The starting design is a 76-residue minibinder, and its target is a response regulator receiver protein from Ferroglobus, or possibly one domain of that protein.

Target sequence: MGLKVLVVEDDPVVREILKTILKDHFVIEADNGEEAVKLYKYHKPDVVLMDIVLPDKDRIQATEEILKEDENAVIIGITAFAAAKKEAMLKAGAKEVIEKPLNRTKILEAIERYAKAK

Starting design: MRKFSKNFVKILREALKNPKVKSFEEFFEFLKENGGDEEEVLVIESMANVIKEDYEDEKEAFKEFLKYVKELLKEN

Folding the sequences together gives this model.
């Protein structure tokens, strides 16, 4: 099943890893939160993968803005570190936050849990 | 294009040349023991995980992983 997945990631190595994992999906790419909000509105993706980087304000604001526009948005966070950033993203409305290091199972099973509810 | 730190690039090159590094475990132990930045190690580890999932033979997966690391270093 091919979903539209918006990947918000400014690290090109991590972005390539995610694109490899998502090879059977349609990937839309943003490298910051402002771009992510615009691309969400235009493409109406089925899932957003939001990589939380420092400073994390940009990603949290984008999550809040997307959910304000679409309360049913499926946003899955990704983080390198730590309960505090995970908590902030969950409070902003992310369905789940995945911790690095990544693998196919972590990413694809999270997408399956939330996008298949349609 | 992501640029790994100059120190991390040096550590990756040293790992590739080390004859005692023959497995994923030895590779990542080498990175951590030689002062590899934690976030940069996690990026390389994520890459290793994806490659390992494509292969039944971990030795073949490791050979492929090393090829990819070499390609990353050409761009840095």
């Amino acid at each position: 099943m091919g979903l539209k997945v918006l990947v918000v990631e400014d690290d090109p190595v991590v972005r390539e890893i995610l694109k490899t994992i998502l090879k059977d999906h349609f990937v839309i790419e943003a490298d910051n939160g402002e771009e992510a909000v615009k691309l969400y509105k235009y493409h109406k993706p089925d899932v957003v993968l939001m990589d939380i980087v420092l400073p994390d304000k940009d990603r949290i604001q984008a999550t809040e803005e997307i959910l304000k526009e679409d309360e049913n948005a499926v946003i899955i966070g990704i983080t390198a570190f730590a309960a505090a950033k995970k908590e902030a993203m969950l409070k902003a409305g992310a369905k789940e936050v995945i911790e690095k290091p990544l693998n196919r199972t972590k990413i694809l099973e999270a997408i399956e849990r939330y996008a298949k509810a349609k | 294009m992501r640029k790994f730190s100059k120190n991390f690039v040096k550590i990756l090159r040293e790992a590739l040349k080390n004859p005692k590094v023959k497995s994923f475990e030895e590779f990542f132990e080498f990175l951590k023991e030689n002062g590899g930045d934690e976030e940069e190690v996690l990026v390389i580890e994520s890459m290793a995980n994806v490659i390992k999932e494509d292969y039944e033979d971990e030795k073949e997966a490791f050979k492929e992983f090393l090829k990819y690391v070499k390609e990353l270093l050409k761009e840095n």

All structures and outcomes here are computed predictions, and none has been measured.

The binder lays its third helix across the target. At the start of this helix, Glu38, Glu39 and Leu42 meet the target loops carrying Ala80, Phe81, Lys100 and Pro101, and Glu45 also touches Pro101. Along the middle, Val43, Met47 and Val50 cover a nonpolar stretch of target helix formed by Val13, Val14, Ile17 and Ile21, while Ser46 and Asn49 hydrogen bond to the backbone of the target's Leu102. At the far end, Glu53 and Asp54 form salt bridges with the target's Arg104. Near the binder's N-terminus, Arg2 pairs with the target's Asp11, and both Arg2 and Phe4 touch its Val13.

Each variant carries one substitution in the binder and is compared with the template, meaning the best design so far.

## Variant 1: Asp37Glu

Asp37Glu is expected to leave binding about the same. Position 37 lies in the loop just before helix 3, and neither acid makes a lasting contact with the target. The binder's Glu39 loses touch with the target's Ala80, at no apparent cost. The starting design remains the template.

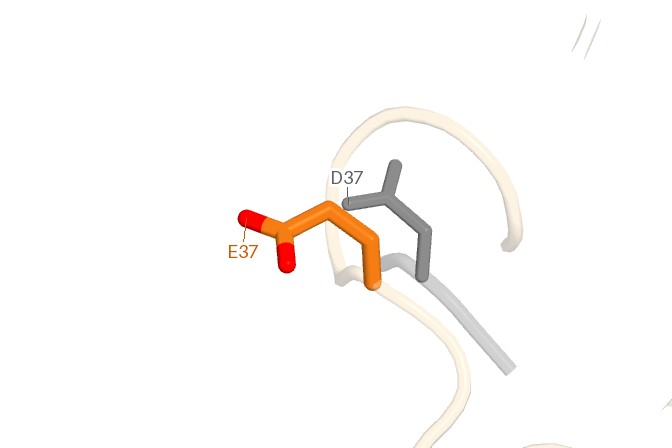
Asp37Glu, with no target residue near enough to draw; in the close-ups the old side chain is gray, the new one orange and target residues blue. Each close-up shows one of several predicted models, with close polar atoms joined by dashes; some don't hold up in repeat predictions, and the text doesn't count them.

## Variant 2: Asn49Tyr

With Asn49Tyr, the design is expected to be a weaker binder. Asparagine in this helix 3 position hydrogen bonds to the backbone of the target's Leu102 and rests against Asn103. Tyrosine keeps the Asn103 contact and reaches Pro101, but the hydrogen bond disappears. The added ring surface probably cannot make up for leaving a backbone group without its partner.

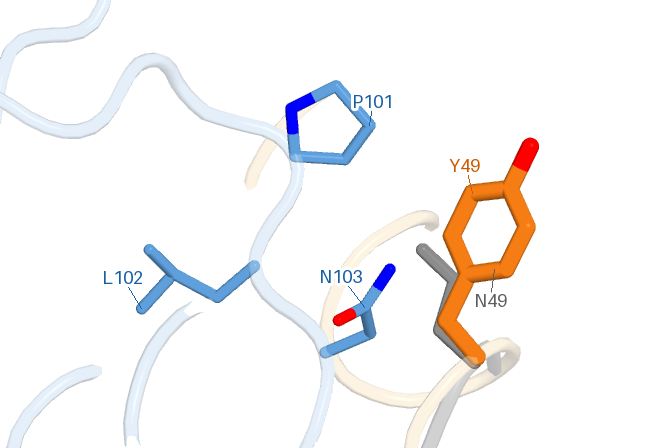
Asn49Tyr beside the target's Pro101, Leu102 and Asn103.

## Variant 3: Asp54Glu

Asp54Glu is expected to make little difference. Aspartate forms a salt bridge with the target's Arg104, whereas the longer glutamate finds no consistent partner. The hydrogen bond from the binder's Val50 backbone to Arg104 also goes. Both interactions therefore seem dispensable, although the template stays as it is.

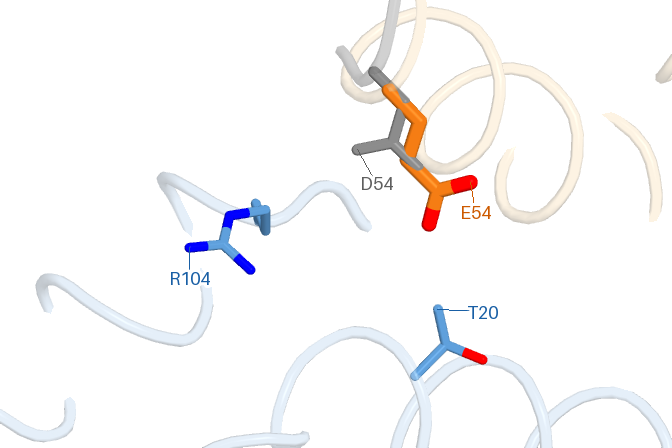
Asp54Glu with the target's Thr20 and Arg104.

## Variant 4: Ser46Leu

Ser46Leu is expected to hurt badly. Serine sits in the middle of helix 3, close against the target's Leu102 and hydrogen bonded to its backbone. With leucine, the complex can no longer be modelled with confidence, so there are no new contacts to read. Leucine is bulkier and has no hydroxyl, and either difference could keep the helix from seating.

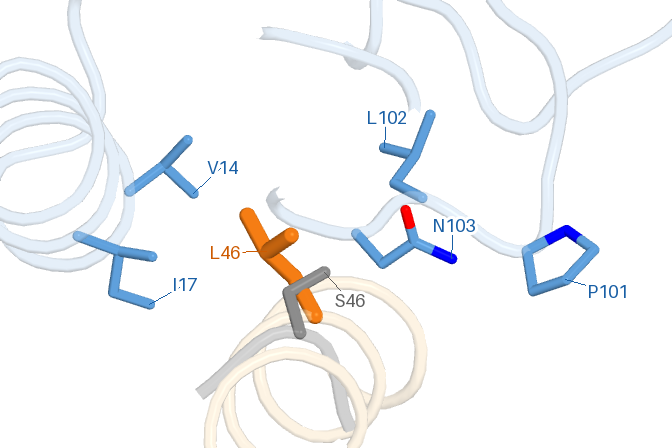
Ser46Leu among the target's Val14, Ile17, Pro101, Leu102 and Asn103.

## Variant 5: Glu53Val

A much weaker binder is expected from Glu53Val. Glutamate lies along the target's Arg104, pairs with its charge and hydrogen bonds to its backbone. Valine still touches the arginine but can form neither polar interaction. Elsewhere, the binder's Ser46 gains contacts with Ile17 and Pro101, while Asn49 parts from Asn103, Glu39 from Ala80, and Val50 loses its bond to Arg104. Such scattered changes suggest that Glu53 helps position the whole helix.

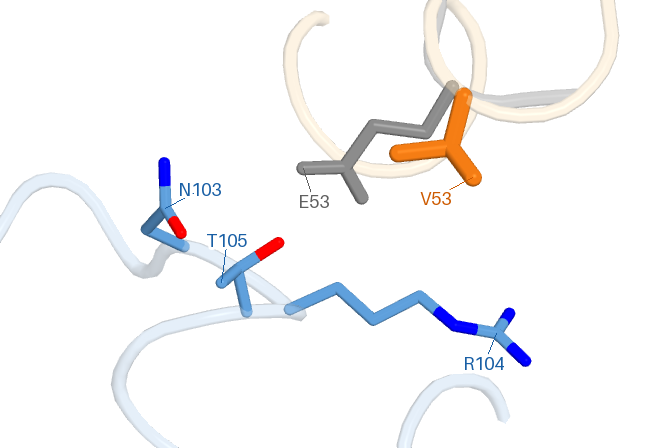
Glu53Val next to the target's Asn103, Arg104 and Thr105.

## Variant 6: Glu38Gln

No real change is expected from Glu38Gln. At the start of helix 3, glutamate leans on the target's Phe81, while its neutral counterpart has no persistent contact. Neither the charge nor this peripheral contact appears to contribute much, and Glu38 is retained.

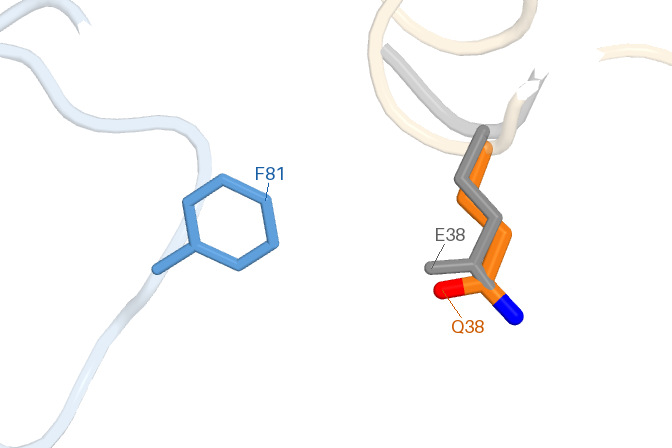
Glu38Gln near the target's Phe81.

## Variant 7: Lys3Leu

Lys3Leu is expected to help. Lysine, in the binder's N-terminal loop, has no regular contact with the target, whereas leucine settles against the target's Pro12 and Val13. These nonpolar residues suit a branched hydrocarbon side chain better than a flexible, charged one that favors water, so the predicted gain probably comes from covering them. The Val50 backbone bond to Arg104 is lost, again without evident harm. This variant becomes the template, and Leu3 is carried forward.

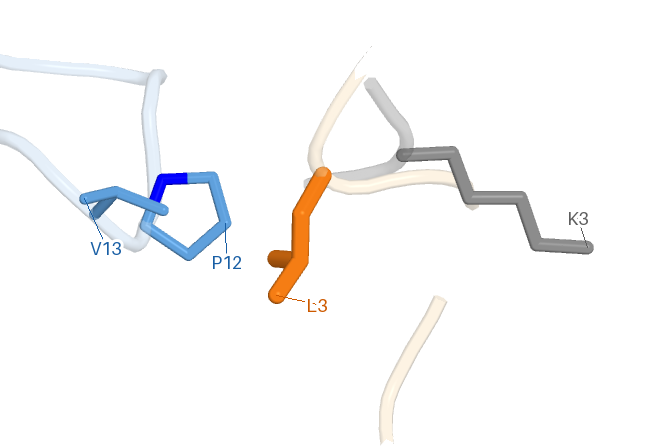
Lys3Leu at the target's Pro12 and Val13.

## Variant 8: Glu53Arg

Glu53Arg is expected to weaken binding severely, and it yields no reliable model of the complex. The substitution removes the acid that pairs with the target's Arg104 and puts a positive charge in its place. Repulsion between the arginines, added to the loss of the salt bridge and backbone hydrogen bond, is a likely cause.

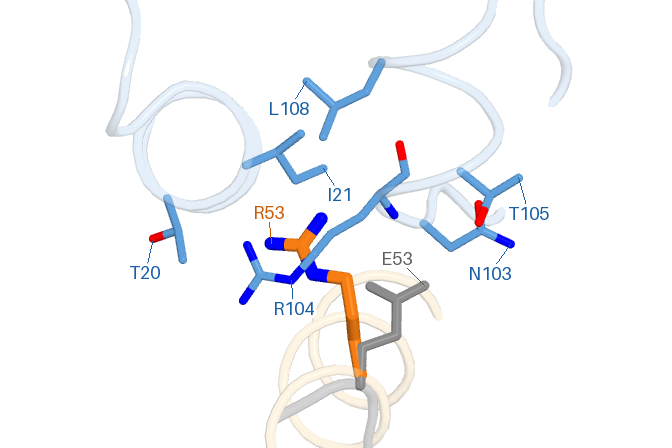
Glu53Arg laid onto the template's pose, with the target's Thr20, Ile21, Asn103, Arg104, Thr105 and Leu108.

## Variant 9: Asp54Glu

On the template containing Leu3, Asp54Glu is expected to be roughly neutral. The salt bridge to the target's Arg104 is lost as before. This time glutamate grazes the target's Thr20, which the binder's Val50 also comes to touch. The agreement between both backgrounds suggests that the salt bridge from position 54 matters little. Asp54 stays.

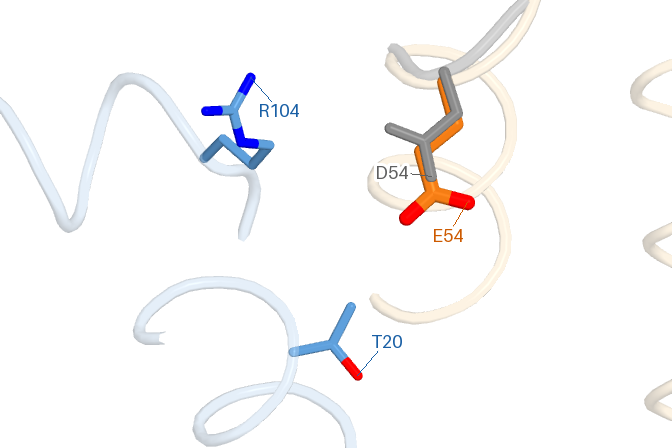
Asp54Glu in the Leu3 background, with the target's Thr20 and Arg104.

## Variant 10: Ser46Ile

The Ser46Ile variant is expected to be a far weaker binder. Like leucine, isoleucine cannot supply serine's hydrogen bond to the backbone of the target's Leu102, and it leaves the binder without a dependable predicted placement. The similar result from differently branched side chains points to a need for a small polar residue, though size and hydrogen bonding cannot be separated here.

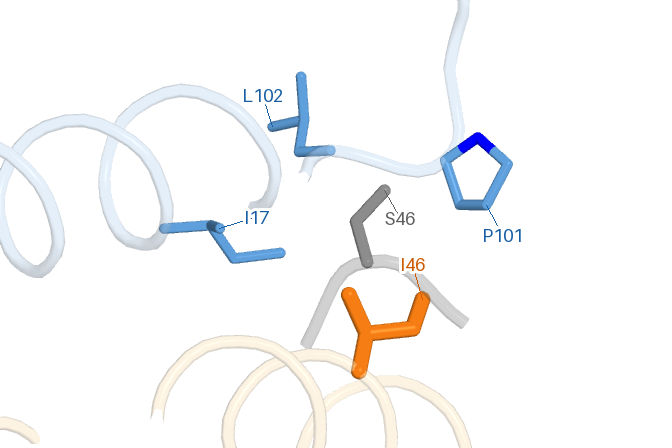
Ser46Ile facing the target's Ile17, Pro101 and Leu102.

## Variant 11: Leu3Phe

Leu3Phe is expected to hurt. Leucine contacts both Pro12 and Val13 of the target, but phenylalanine keeps only Pro12. Farther away, the binder's Val50 regains its backbone bond to Arg104 and Glu39 loses contact with Phe81. Being hydrophobic is apparently not enough at position 3, where a flat ring seems to fit less well than leucine's branched tip.

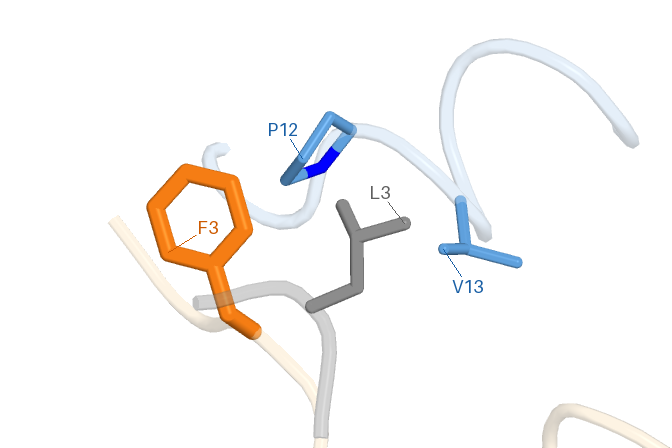
Leu3Phe against the target's Pro12 and Val13.

## Variant 12: Asn49Leu

Binding is expected to weaken with Asn49Leu. Leucine is close to asparagine in size and shape, and it touches the target's Pro101 and Asn103, but it cannot hydrogen bond to the Leu102 backbone. The return of the Val50 bond to Arg104 does not compensate. Since leucine and the much larger tyrosine both fall short, the missing Leu102 bond is a better explanation than bulk.

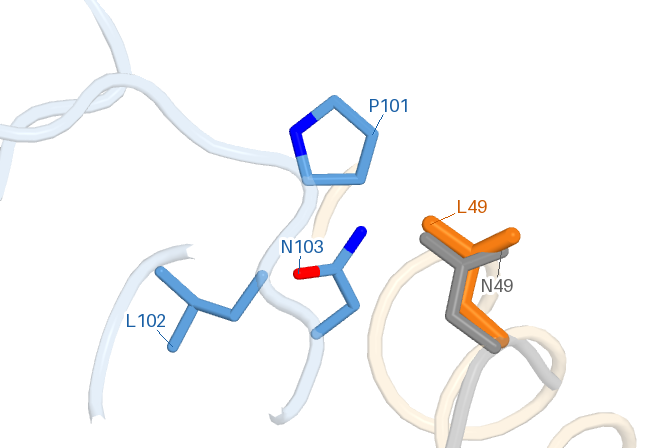
Asn49Leu alongside the target's Pro101, Leu102 and Asn103.

## Variant 13: Glu45Tyr

Glu45Tyr is expected to give a weaker binder. Both side chains extend from helix 3 to the target's Pro101, so the contacts do not explain the difference. Aromatic rings often stack well on proline, but that general tendency brings no predicted benefit here.

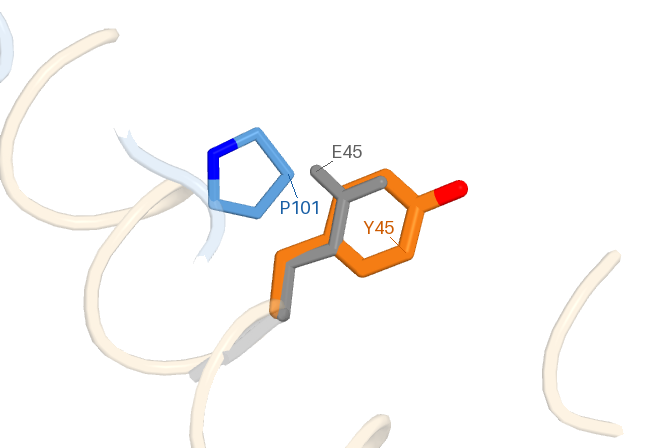
Glu45Tyr by the target's Pro101.

## Variant 14: Glu39Phe

Glu39Phe is expected to hurt binding. In the template, glutamate near the start of helix 3 touches the target's Ala80 and Phe81, and phenylalanine touches the same pair. The ring finds no new partner, and the contacts leave the predicted loss unexplained. One possibility is that the negative charge is useful, since acids tend to stabilize the first turn of a helix.

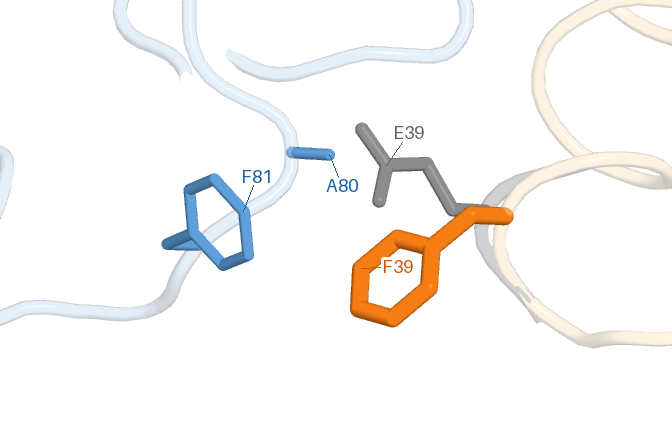
Glu39Phe with the target's Ala80 and Phe81.

## Variant 15: Leu72Phe

A large loss of binding is expected for Leu72Phe. Leucine, in helix 4, only brushes the target's Val13, and phenylalanine makes fuller contact with it. That apparent improvement cannot account for the result. The larger ring may crowd the binder's own helices or disturb how they meet the target, a reminder that more contact need not mean a better fit.

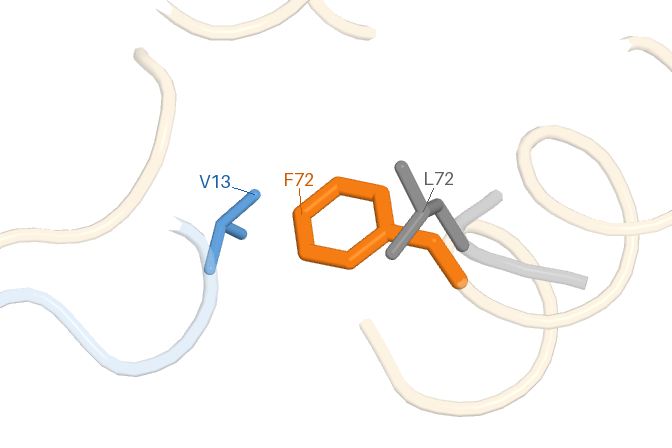
Leu72Phe near the target's Val13.

## Variant 16: Glu39Arg

Glu39Arg is expected to make the design a weaker binder. Arginine keeps glutamate's contact with the target's Phe81 but loses Ala80. That loss is unlikely to be the whole reason, because phenylalanine kept both contacts and also fared worse. Both replacements are larger than glutamate and lack its negative charge, so either property may matter.

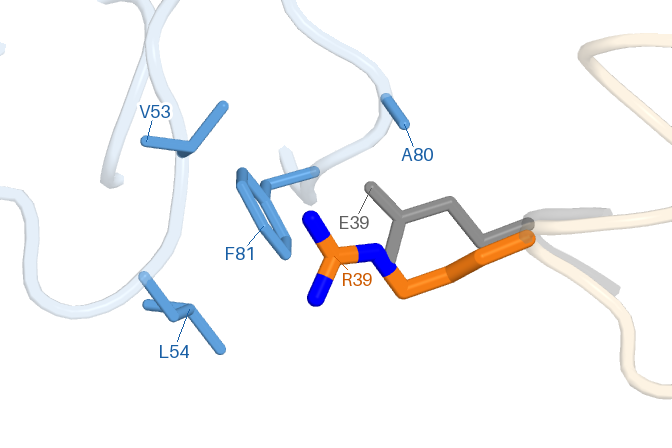
Glu39Arg among the target's Val53, Leu54, Ala80 and Phe81.

## Variant 17: Glu53Ile

Glu53Ile is expected to hurt greatly, and the modelled binder finds no trustworthy position on the target. Isoleucine offers more nonpolar surface than valine, but it too lacks the carboxylate that engages the target's Arg104 through both side chain and backbone. Hydrophobic surface seems a poor substitute for that chemistry.

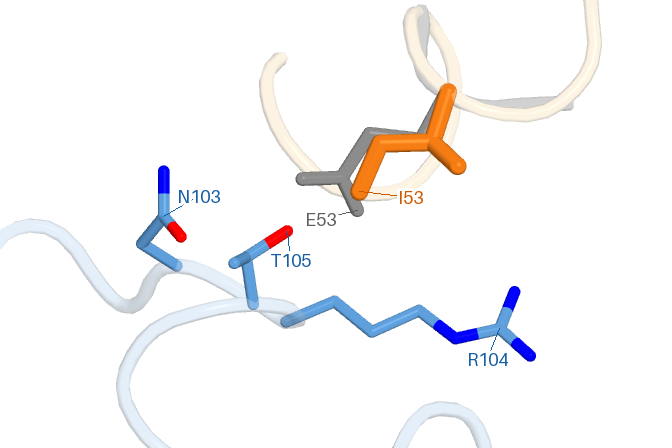
Glu53Ile beside the target's Asn103, Arg104 and Thr105.

## Variant 18: Glu53Asp

With Glu53Asp, binding is expected to hold steady. The shorter acid still lies against the target's Arg104 and keeps the salt bridge, but gives up the hydrogen bond to its backbone. Meanwhile the binder's Val50 gains a contact with Thr20 and its own backbone bond to Arg104, which may offset that loss. Set beside valine, isoleucine and arginine, this result suggests that negative charge is the main requirement at position 53. The template keeps Glu53.

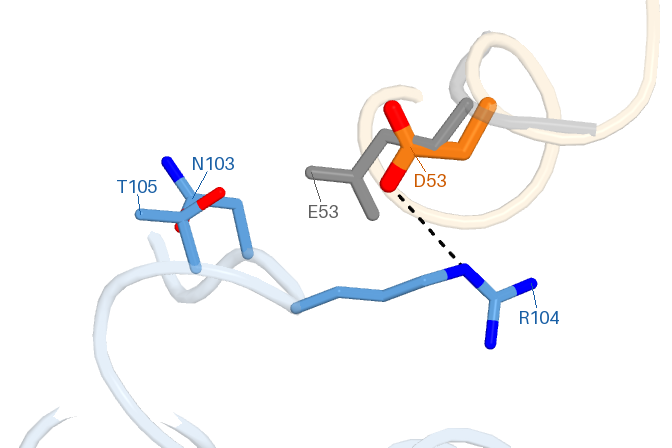
Glu53Asp with the target's Asn103, Arg104 and Thr105.

## Variant 19: Phe28Ile

Phe28Ile is expected to produce a stronger binder. Position 28 is in helix 2, and neither side chain has a sustained contact with the target, so direct contacts offer no explanation. The smaller isoleucine might alter the binder's internal packing and thereby how helix 3 is presented, but that is conjecture. This variant becomes the template.

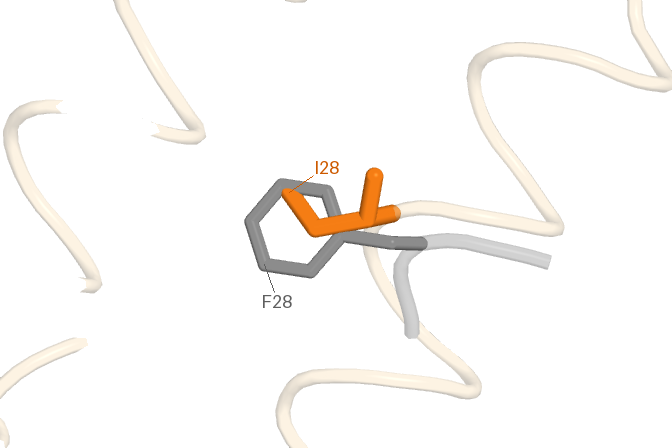
Phe28Ile, with no target residue close enough to be drawn.

The best design overall is Lys3Leu/Phe28Ile. Its interface is modelled with confidence, and it is expected to be a much stronger binder than the starting design.

Final design: MRLFSKNFVKILREALKNPKVKSFEEFIEFLKENGGDEEEVLVIESMANVIKEDYEDEKEAFKEFLKYVKELLKEN

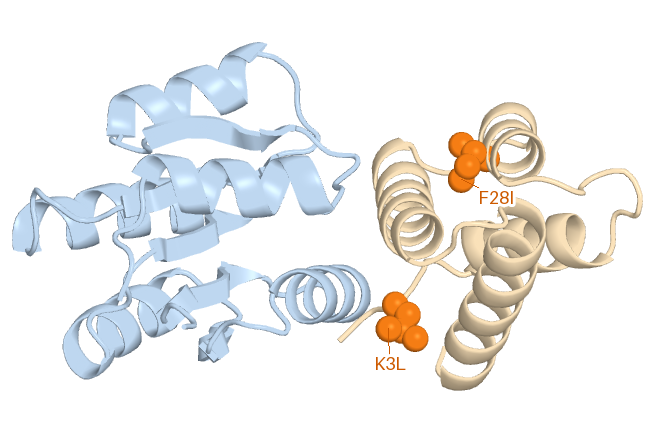
The whole final complex, with the target in pale blue, the binder in pale orange, and the side chains of Leu3 and Ile28 as orange spheres.

For this target, the predictions favor a helix that combines well-placed polar groups with nonpolar packing. The binder needs an acid at position 53, glutamate or aspartate, to meet the target's Arg104. It does best with small, polar Ser46 and the amide of Asn49, both bonded to the backbone of the target's Leu102. Around these, the binder's Leu42 covers Ala80, Lys100 and Pro101, and its Val43, Met47 and Val50 cover Val13, Val14, Ile17, Thr20 and Ile21, although these binder positions were never varied.

Outside that helix, the predictions favor leucine at position 3 against the target's Pro12 and Val13, and isoleucine over phenylalanine at position 28, away from the interface. Positions 37, 38 and 54 tolerate the conservative substitutions tried. The changes to avoid most are a nonpolar or positive residue at 53, a bulky hydrophobic one at 46, and phenylalanine at 72. Plain losses are also predicted for giving up the hydrogen bond at 49, placing an aromatic ring at 3, 39 or 45, or reversing the charge at 39.